Side-chain changes in a nanobody against an HDOD domain-containing protein

A leucine on a helix of the target, an HDOD domain-containing protein, lies at the centre of this site, with four side chains of the starting nanobody gathered around it.

Target sequence: MKTIRIPPRPSLLADVQQELSARDPDPRKLAKIIAHDVSLAASLMKLTNSSFFGLRLKASSVEHAVDLLGLNQCSLLLTGIIARQTISQGGASMARFWDFSTKRAQAMAYLARQMRACPTDLAHTFGLFCDIGVPLLMEKFPDYSKSMEKASRDFINSITDLEDLRFNANHAAVGSLLARTWGLPNEVSLAILLQHDYRSLQDRATEDSVRTLIALSLLAEYAIHKYHGEDVFAEWEKGGDIACHFLGLSQHEVEDRFEELHEMFNSTN

Starting nanobody: QVQLQESGGGLVQPGGSLRLSCAASGTDLGRYFIGWYRQAPGKERELVASIYVNGIAFYAESVEGRFTISRDNVKNTLYLQMNSLKPEDTAMYYCRDELRDSWGQGTQVTVSS

Backbone model:
Amino acid sequence: MKTIRIPPRPSLLADVQQELSARDPDPRKLAKIIAHDVSLAASLMKLTNSSFFGLRLKASSVEHAVDLLGLNQCSLLLTGIIARQTISQGGASMARFWDFSTKRAQAMAYLARQMRACPTDLAHTFGLFCDIGVPLLMEKFPDYSKSMEKASRDFINSITDLEDLRFNANHAAVGSLLARTWGLPNEVSLAILLQHDYRSLQDRATEDSVRTLIALSLLAEYAIHKYHGEDVFAEWEKGGDIACHFLGLSQHEVEDRFEELHEMFNSTN
Amino acid sequence: QVQLQESGGGLVQPGGSLRLSCAASGTDLGRYFIGWYRQAPGKERELVASIYVNGIAFYAESVEGRFTISRDNVKNTLYLQMNSLKPEDTAMYYCRDELRDSWGQGTQVTVSS
Repeated sequence: MKTIRIPPRPSLLADVQQELSARDPDPRKLAKIIAHDVSLAASLMKLTNSSFFGLRLKASSVEHAVDLLGLNQCSLLLTGIIARQTISQGGASMARFWDFSTKRAQAMAYLARQMRACPTDLAHTFGLFCDIGVPLLMEKFPDYSKSMEKASRDFINSITDLEDLRFNANHAAVGSLLARTWGLPNEVSLAILLQHDYRSLQDRATEDSVRTLIALSLLAEYAIHKYHGEDVFAEWEKGGDIACHFLGLSQHEVEDRFEELHEMFNSTN
Repeated sequence: QVQLQESGGGLVQPGGSLRLSCAASGTDLGRYFIGWYRQAPGKERELVASIYVNGIAFYAESVEGRFTISRDNVKNTLYLQMNSLKPEDTAMYYCRDELRDSWGQGTQVTVSS
């Protein structure tokens, strides 16, 4: 019988979420939980102060960062940071995975804010988390990375359909279950599940928040590919027009957003 | 619209077994990404097991090796076989359609301490 184990929620994340669910959540208690973990504190401070978030004031401490972000937004962002710390073990392929996922999260945060398309923290967390099923499948299936490299160059077939054919599983299904297990919002887990089903962008039964995340993610990924000099991106050929139509973007507007992201990526290097 | 109805819960001693059922109406269960979730008192709902359209099963770490999810397409029913039950498995158990985000009403499982 073919089975896949879904990793449990990390205890640090459970502690953060427990404080948020308290009757009277205390920002100072949350800040203490964060501050006791030097790596988590540094990551939160860096994220809060990043140009992609565009906050008016720079955070000077963990307590200040929690105050600037708000409790719910902070908890959501911390989920992504903790996921990276927990699942980051691995060689060069995991480093490349997280580098790309981090850029996607940054790009999605910027695009969501600039276009007022959805909450910035929601977009960032989706961008970081949406491919989280990939590491789990890489661990389970020795040939997964090679198969996915080939599938990512397919201009006709859905990546997840190709995964289903070869592995009887796909990264969107695995990732959606992980997102639920770790307590991410329902719209995030549904958007992860549907991320390669571009027809969903035209389906009014699919919530606008879910469709927005899918569309912004595709735009963010294309921007990253262009930043790396990769002019052809198969997923853009399959879903780019639909995504632009949903977001109300012209080709000129897409180019403007990419130039802005390119400058921001350069300044953060 | 799919309707989901759980049954098979009850009171059981530690180490015992139960089999939960989830009947789906109005559709072919073999086309569903559907799973079992549970909610213990004072806790949020959590994934227990899920089964994908092609039959691959997913398990939470806490139940792996003890619980088995399966599907009977003739009876159009999802099952959860629960073995080696522990007091911490005490919860209300729900079936859920992962894509359409719809839930059953739940069935109570109580493992006596």

Numbering runs sequentially along each chain, not by an antibody scheme. The leucine, target Leu177, belongs to a nonpolar patch with Ala173 and Val174, bordered by Asp164, Arg180 and an N-terminal loop. All structures and binding outcomes here are computed, not measured. Each variant is built on the incumbent, the best design so far.

(1) Binding-wise, the variant with p.Ser50Met and p.Tyr59Val, both in the binder's CDR2 loop, is predicted to be severely impaired. In the incumbent, Ser50 rests against target Leu177, while Tyr59 touches target Thr3 and forms backbone hydrogen bonds with Ile4 and Ile6. The variant cannot be placed reliably on the target, so the cause stays open.

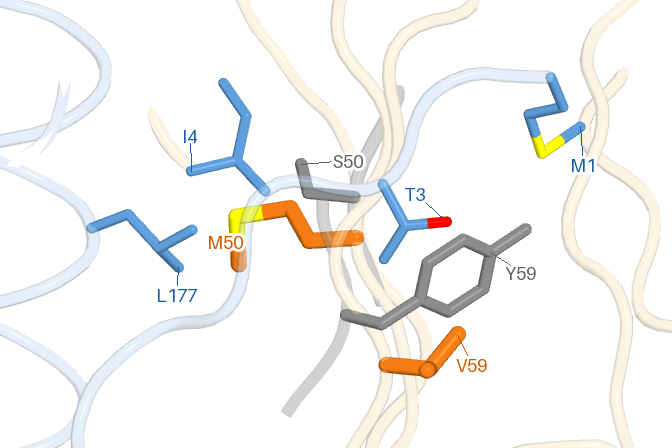
The changes p.Tyr59Val and p.Ser50Met near target Thr3, Ile4 and Leu177, with old side chains gray, new ones orange and target residues blue. Dashes in these pictures mark polar contacts in a single prediction; the description keeps to bonds found in a majority of the models.

(2) With p.Tyr52Val and p.Tyr59Val in CDR2 and p.Asp101Ala in CDR3, the modelled association seems to deteriorate sharply. Binder Tyr52 hydrogen-bonds to target Asp164 and Asn170, and binder Asp101 to target Asn186. The nonpolar replacements cannot make such side-chain bonds, but no dependable complex emerges to show which change matters.

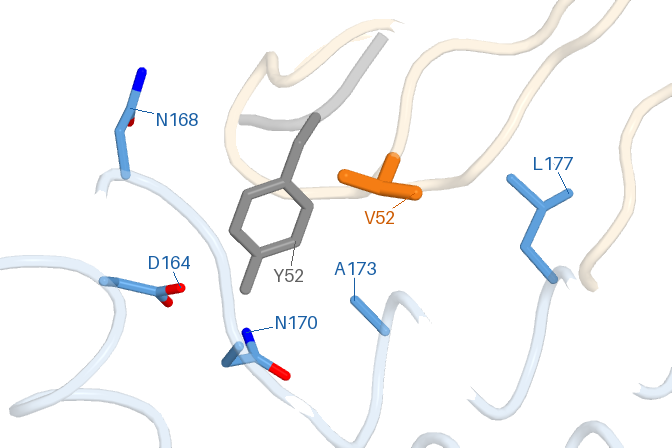
The change p.Tyr52Val beside target Asp164, Asn170 and Ala173.

(3) Introduced into the incumbent, p.Phe58Tyr in CDR2 produces a large predicted loss in binding. Phe58 lies against target Ile4, Ile6, Val174 and Leu177. Tyrosine trades Ile6 for Ala173 and hydrogen-bonds to the backbone of target Asn170, while binder Tyr52 loses target Asp164. In this background, accommodating the new hydroxyl may disturb the neighbouring tyrosine.

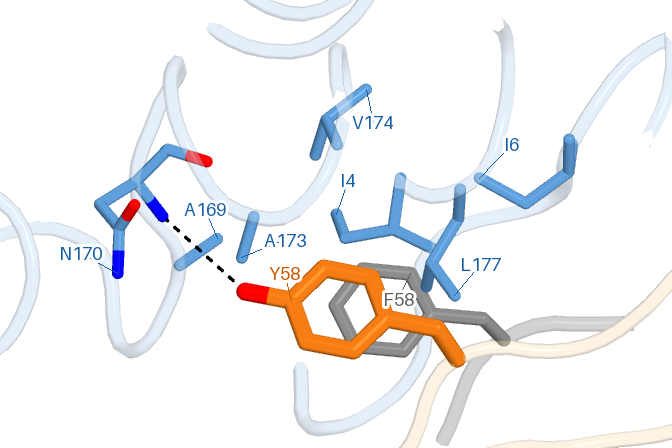
The change p.Phe58Tyr among target Ile4, Ile6, Asn170 and Leu177.

(4) The CDR2 mutant p.Ile56Met is expected to bind more avidly than the incumbent. Methionine keeps isoleucine's contacts with target Lys2, Ile4, Asn168 and Ala169 and adds Thr3, although binder Tyr37 leaves target Arg180. A longer, flexible chain probably fits better between these target loops. The change is carried forward.

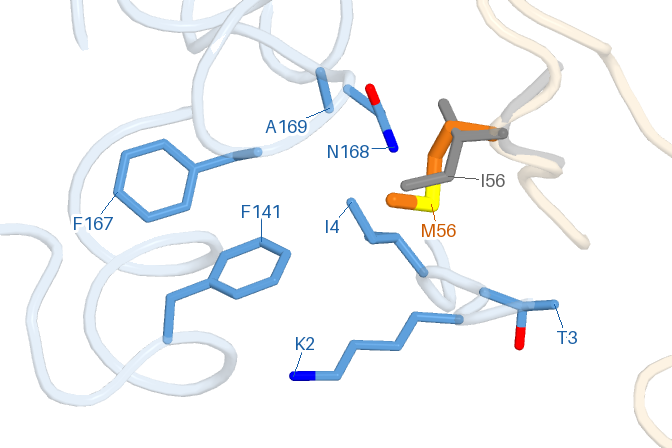
The change p.Ile56Met with target Lys2, Thr3, Ile4 and Asn168.

(5) The p.Phe33Tyr variant, altered in CDR1, is predicted to lose a great deal of affinity. Phe33 covers target Ala173, Leu177 and Leu193. That nonpolar surface may have no place for a hydroxyl, though no trustworthy model of the variant complex is available to check this.

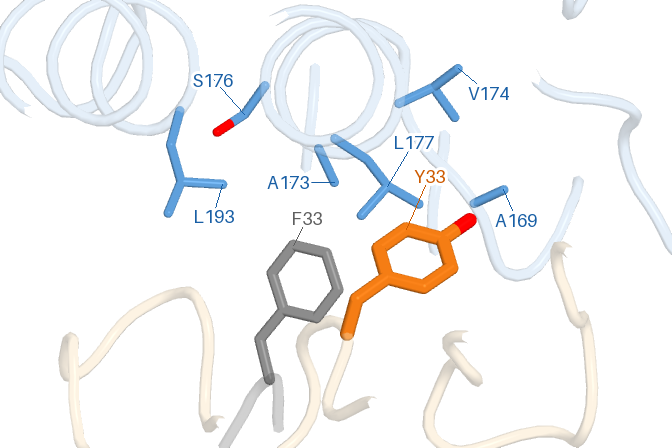
The change p.Phe33Tyr near target Ala173, Leu177 and Leu193.

(6) The computed effect on binding of p.Tyr52Phe and p.Asn54Lys in CDR2, with p.Leu99Pro in CDR3, is an improvement. Without its hydroxyl, ring 52 gives up hydrogen bonds to target Asp164 and Asn170 and reaches nonpolar Ile4, Val174 and Leu177, partly taking over from binder Phe58. Lys54 keeps the contact with target Asn168 and adds the oppositely charged Asp164. Pro99 retains target Leu193 but not Leu194. Better burial of the ring is a plausible reason, but no change is tested alone. All three are carried forward.

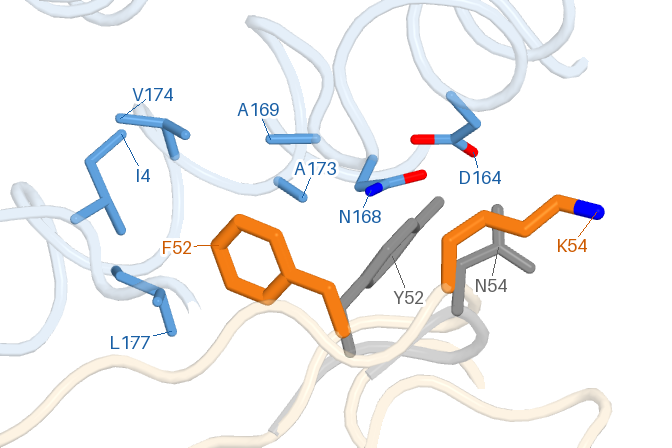
The changes p.Tyr52Phe and p.Asn54Lys with target Ile4, Asp164, Val174 and Leu177.

(7) Binding-wise, the variant with p.Tyr32Asn in CDR1 and p.Ala57Leu in CDR2 is predicted to be improved. Neither residue at 32 has a lasting target contact. Leu57 keeps alanine's backbone hydrogen bonds to target Lys2 and Ile4 but drops Met1, and binder Tyr37 regains target Arg180. These contacts do not clearly explain the gain. Both changes join the incumbent.

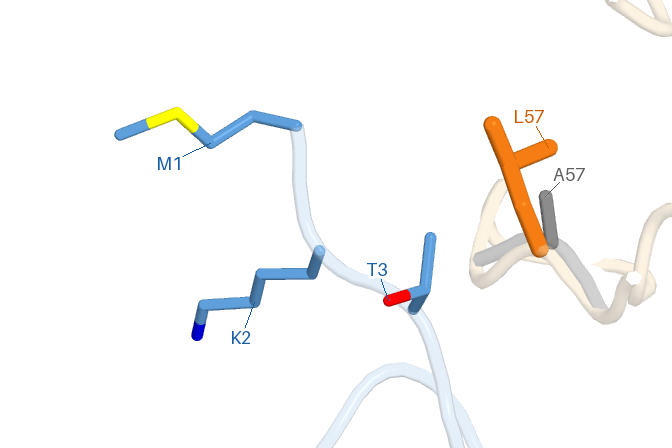
The change p.Ala57Leu alongside target Met1, Lys2 and Thr3.

(8) With p.Phe52Tyr and the CDR3 changes p.Arg96Phe and p.Glu98Ser, the modelled association seems to deteriorate greatly. Tyr52 returns to target Asp164 and Asn170, leaving Ile4, Val174 and Leu177. Phe96 lies against target Arg180, removing a nearby like charge but also a hydrogen bond to target Asn186. Ser98 only grazes target Leu193, and the salt bridges from binder Glu98 to target Arg180 and binder Glu44 to target Arg9 both vanish. Any of these losses could contribute.

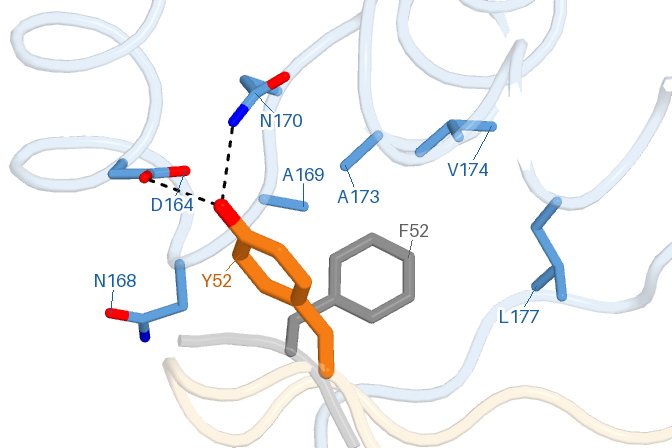
The change p.Phe52Tyr with target Asp164, Asn170, Val174 and Leu177.

(9) Introduced into the incumbent's CDR2, p.Gly55Leu and p.Phe58Thr produce a large computed loss in binding. Gly55 only brushes target Lys2, whereas Phe58 spans target Ile6 and Leu177. Threonine may be too short, or the loop may need glycine's flexibility. Without a reliable bound structure, both remain guesses.

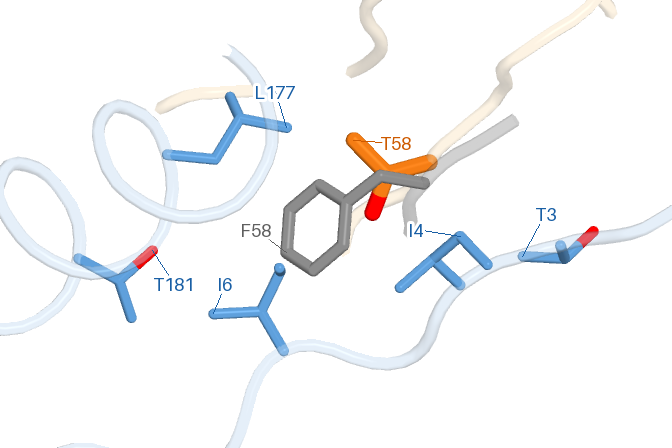
The change p.Phe58Thr near target Ile6 and Leu177.

(10) The mutant with p.Phe52Gln and p.Tyr59Ala is expected to bind far less avidly than the incumbent. Gln52 exchanges the ring's nonpolar contacts for a hydrogen bond to target Asp164. Ala59 loses target Thr3 while gaining backbone bonds to Ile4 and Ile6, and binder Met56 slips off target Lys2, Thr3 and Lys140. The new bonds apparently do not repay the lost packing.

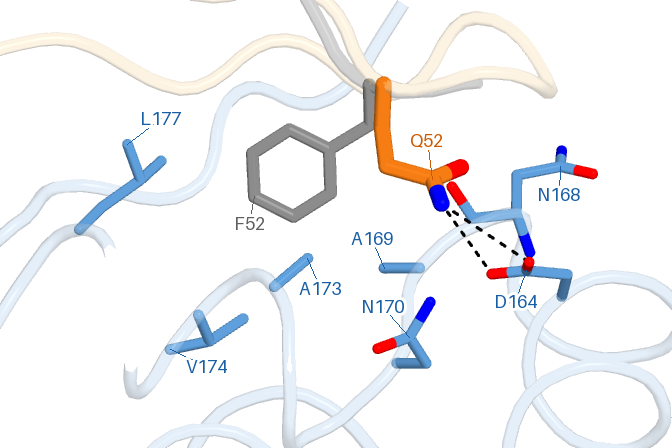
The change p.Phe52Gln among target Asp164, Ala173 and Leu177.

(11) The variant with p.Phe33Gln, p.Ser50Val and p.Tyr59Leu is predicted to lose affinity. Gln33 keeps target Ala173 but releases Leu177 and Leu193, and Leu59 lets go of target Thr3. Val50 meets target Leu177 more fully than serine does, seemingly too little to compensate.

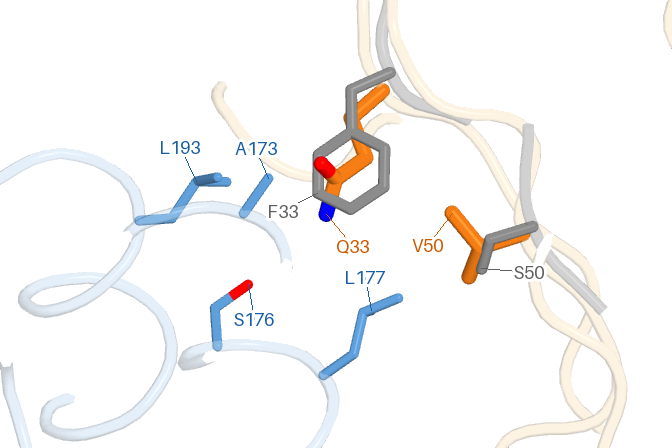
The changes p.Phe33Gln and p.Ser50Val with target Ala173, Leu177 and Leu193.

(12) The computed effect of p.Tyr59His, p.Pro99Ile and p.Asp101Gly on binding is a reduction. His59 loses target Thr3, Ile99 merely skims target Leu190 and Leu193 where proline sits against Leu193, and Gly101 forfeits the hydrogen bond to target Asn186. Several small losses probably add up.

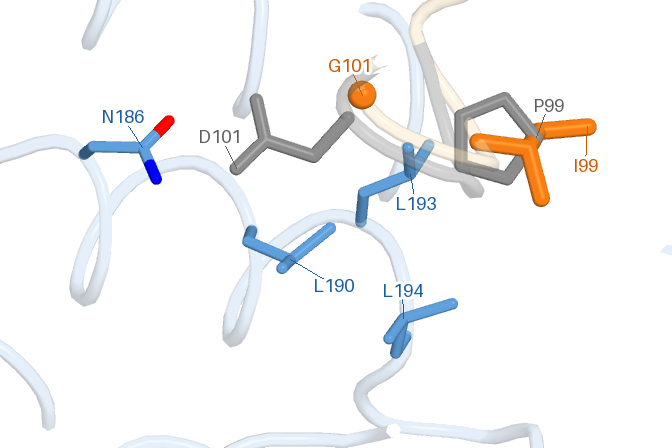
The changes p.Pro99Ile and p.Asp101Gly near target Asn186, Leu190 and Leu193.

(13) Binding-wise, the variant with p.Phe33Pro, p.Ser50Thr and p.Leu57Phe is predicted to be impaired. Pro33 reaches only target Ala173, and binder Lys54 leaves target Asp164. Thr50 gains contact with target Leu177, and Phe57 leans on target Lys2 with its backbone bonds intact. Again, added packing seems not to replace the ring at 33.

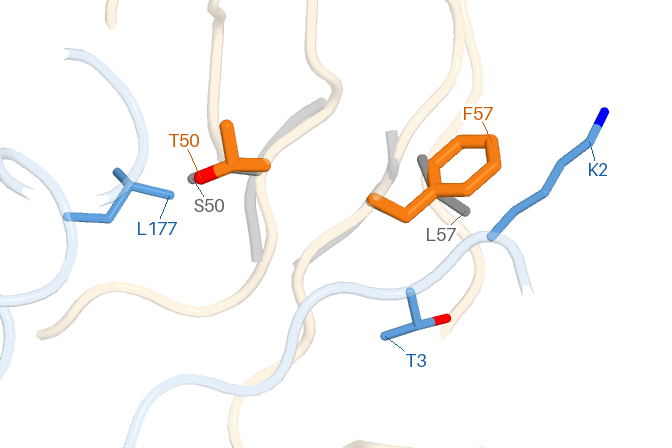
The changes p.Leu57Phe and p.Ser50Thr with target Lys2, Thr3 and Leu177.

(14) With p.Gly55Glu and p.Phe58Tyr, the modelled association seems to hold. Glu55, like glycine, hardly meets target Lys2, and Tyr58 keeps phenylalanine's contacts with target Ile6 and Leu177. The contrast with variant 3 suggests that context matters, perhaps because binder position 52 now lacks a hydroxyl, although Glu55 could also play a part. The incumbent stays.

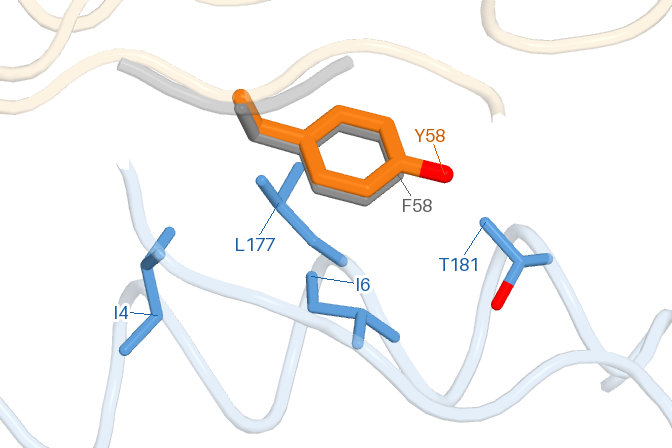
The change p.Phe58Tyr beside target Ile6, Leu177 and Thr181.

The best design is variant 7, which carries p.Tyr32Asn, p.Tyr52Phe, p.Asn54Lys, p.Ile56Met, p.Ala57Leu and p.Leu99Pro. Its interface is modelled with confidence, and it is predicted to bind far better than the starting nanobody.

Final sequence: QVQLQESGGGLVQPGGSLRLSCAASGTDLGRNFIGWYRQAPGKERELVASIFVKGMLFYAESVEGRFTISRDNVKNTLYLQMNSLKPEDTAMYYCRDEPRDSWGQGTQVTVSS

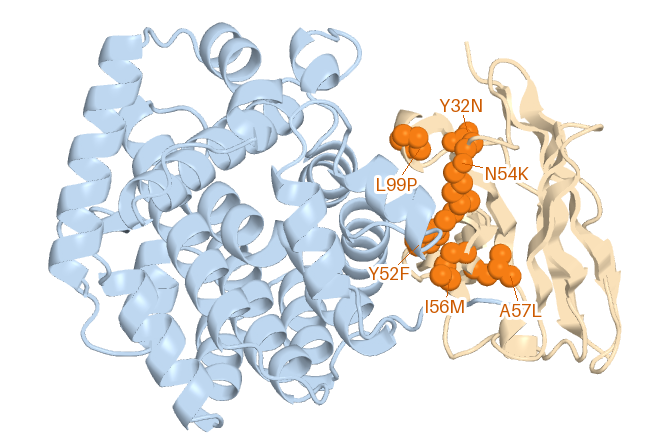
The whole final complex, with the target pale blue, the binder pale orange and side chains that differ from the start as orange spheres.

The predictions favor nonpolar rings around target Leu177: phenylalanine at binder positions 33 and 52, and an aromatic residue at 58. Along the target's N-terminal loop they favor flexible methionine at 56, backbone pairing at 57 and retention of Tyr59, though 59 is never changed alone. At the polar rim, the favored design sets binder Lys54 by target Asp164, Glu44 and Glu98 against target Arg9 and Arg180 respectively, and Arg96 and Asp101 by target Asn186. The predictions argue against adding a hydroxyl or removing the ring at 33, pairing tyrosines at 52 and 58, stripping the polar contacts of CDR3, and trading nonpolar packing at 52 for a hydrogen bond to target Asp164.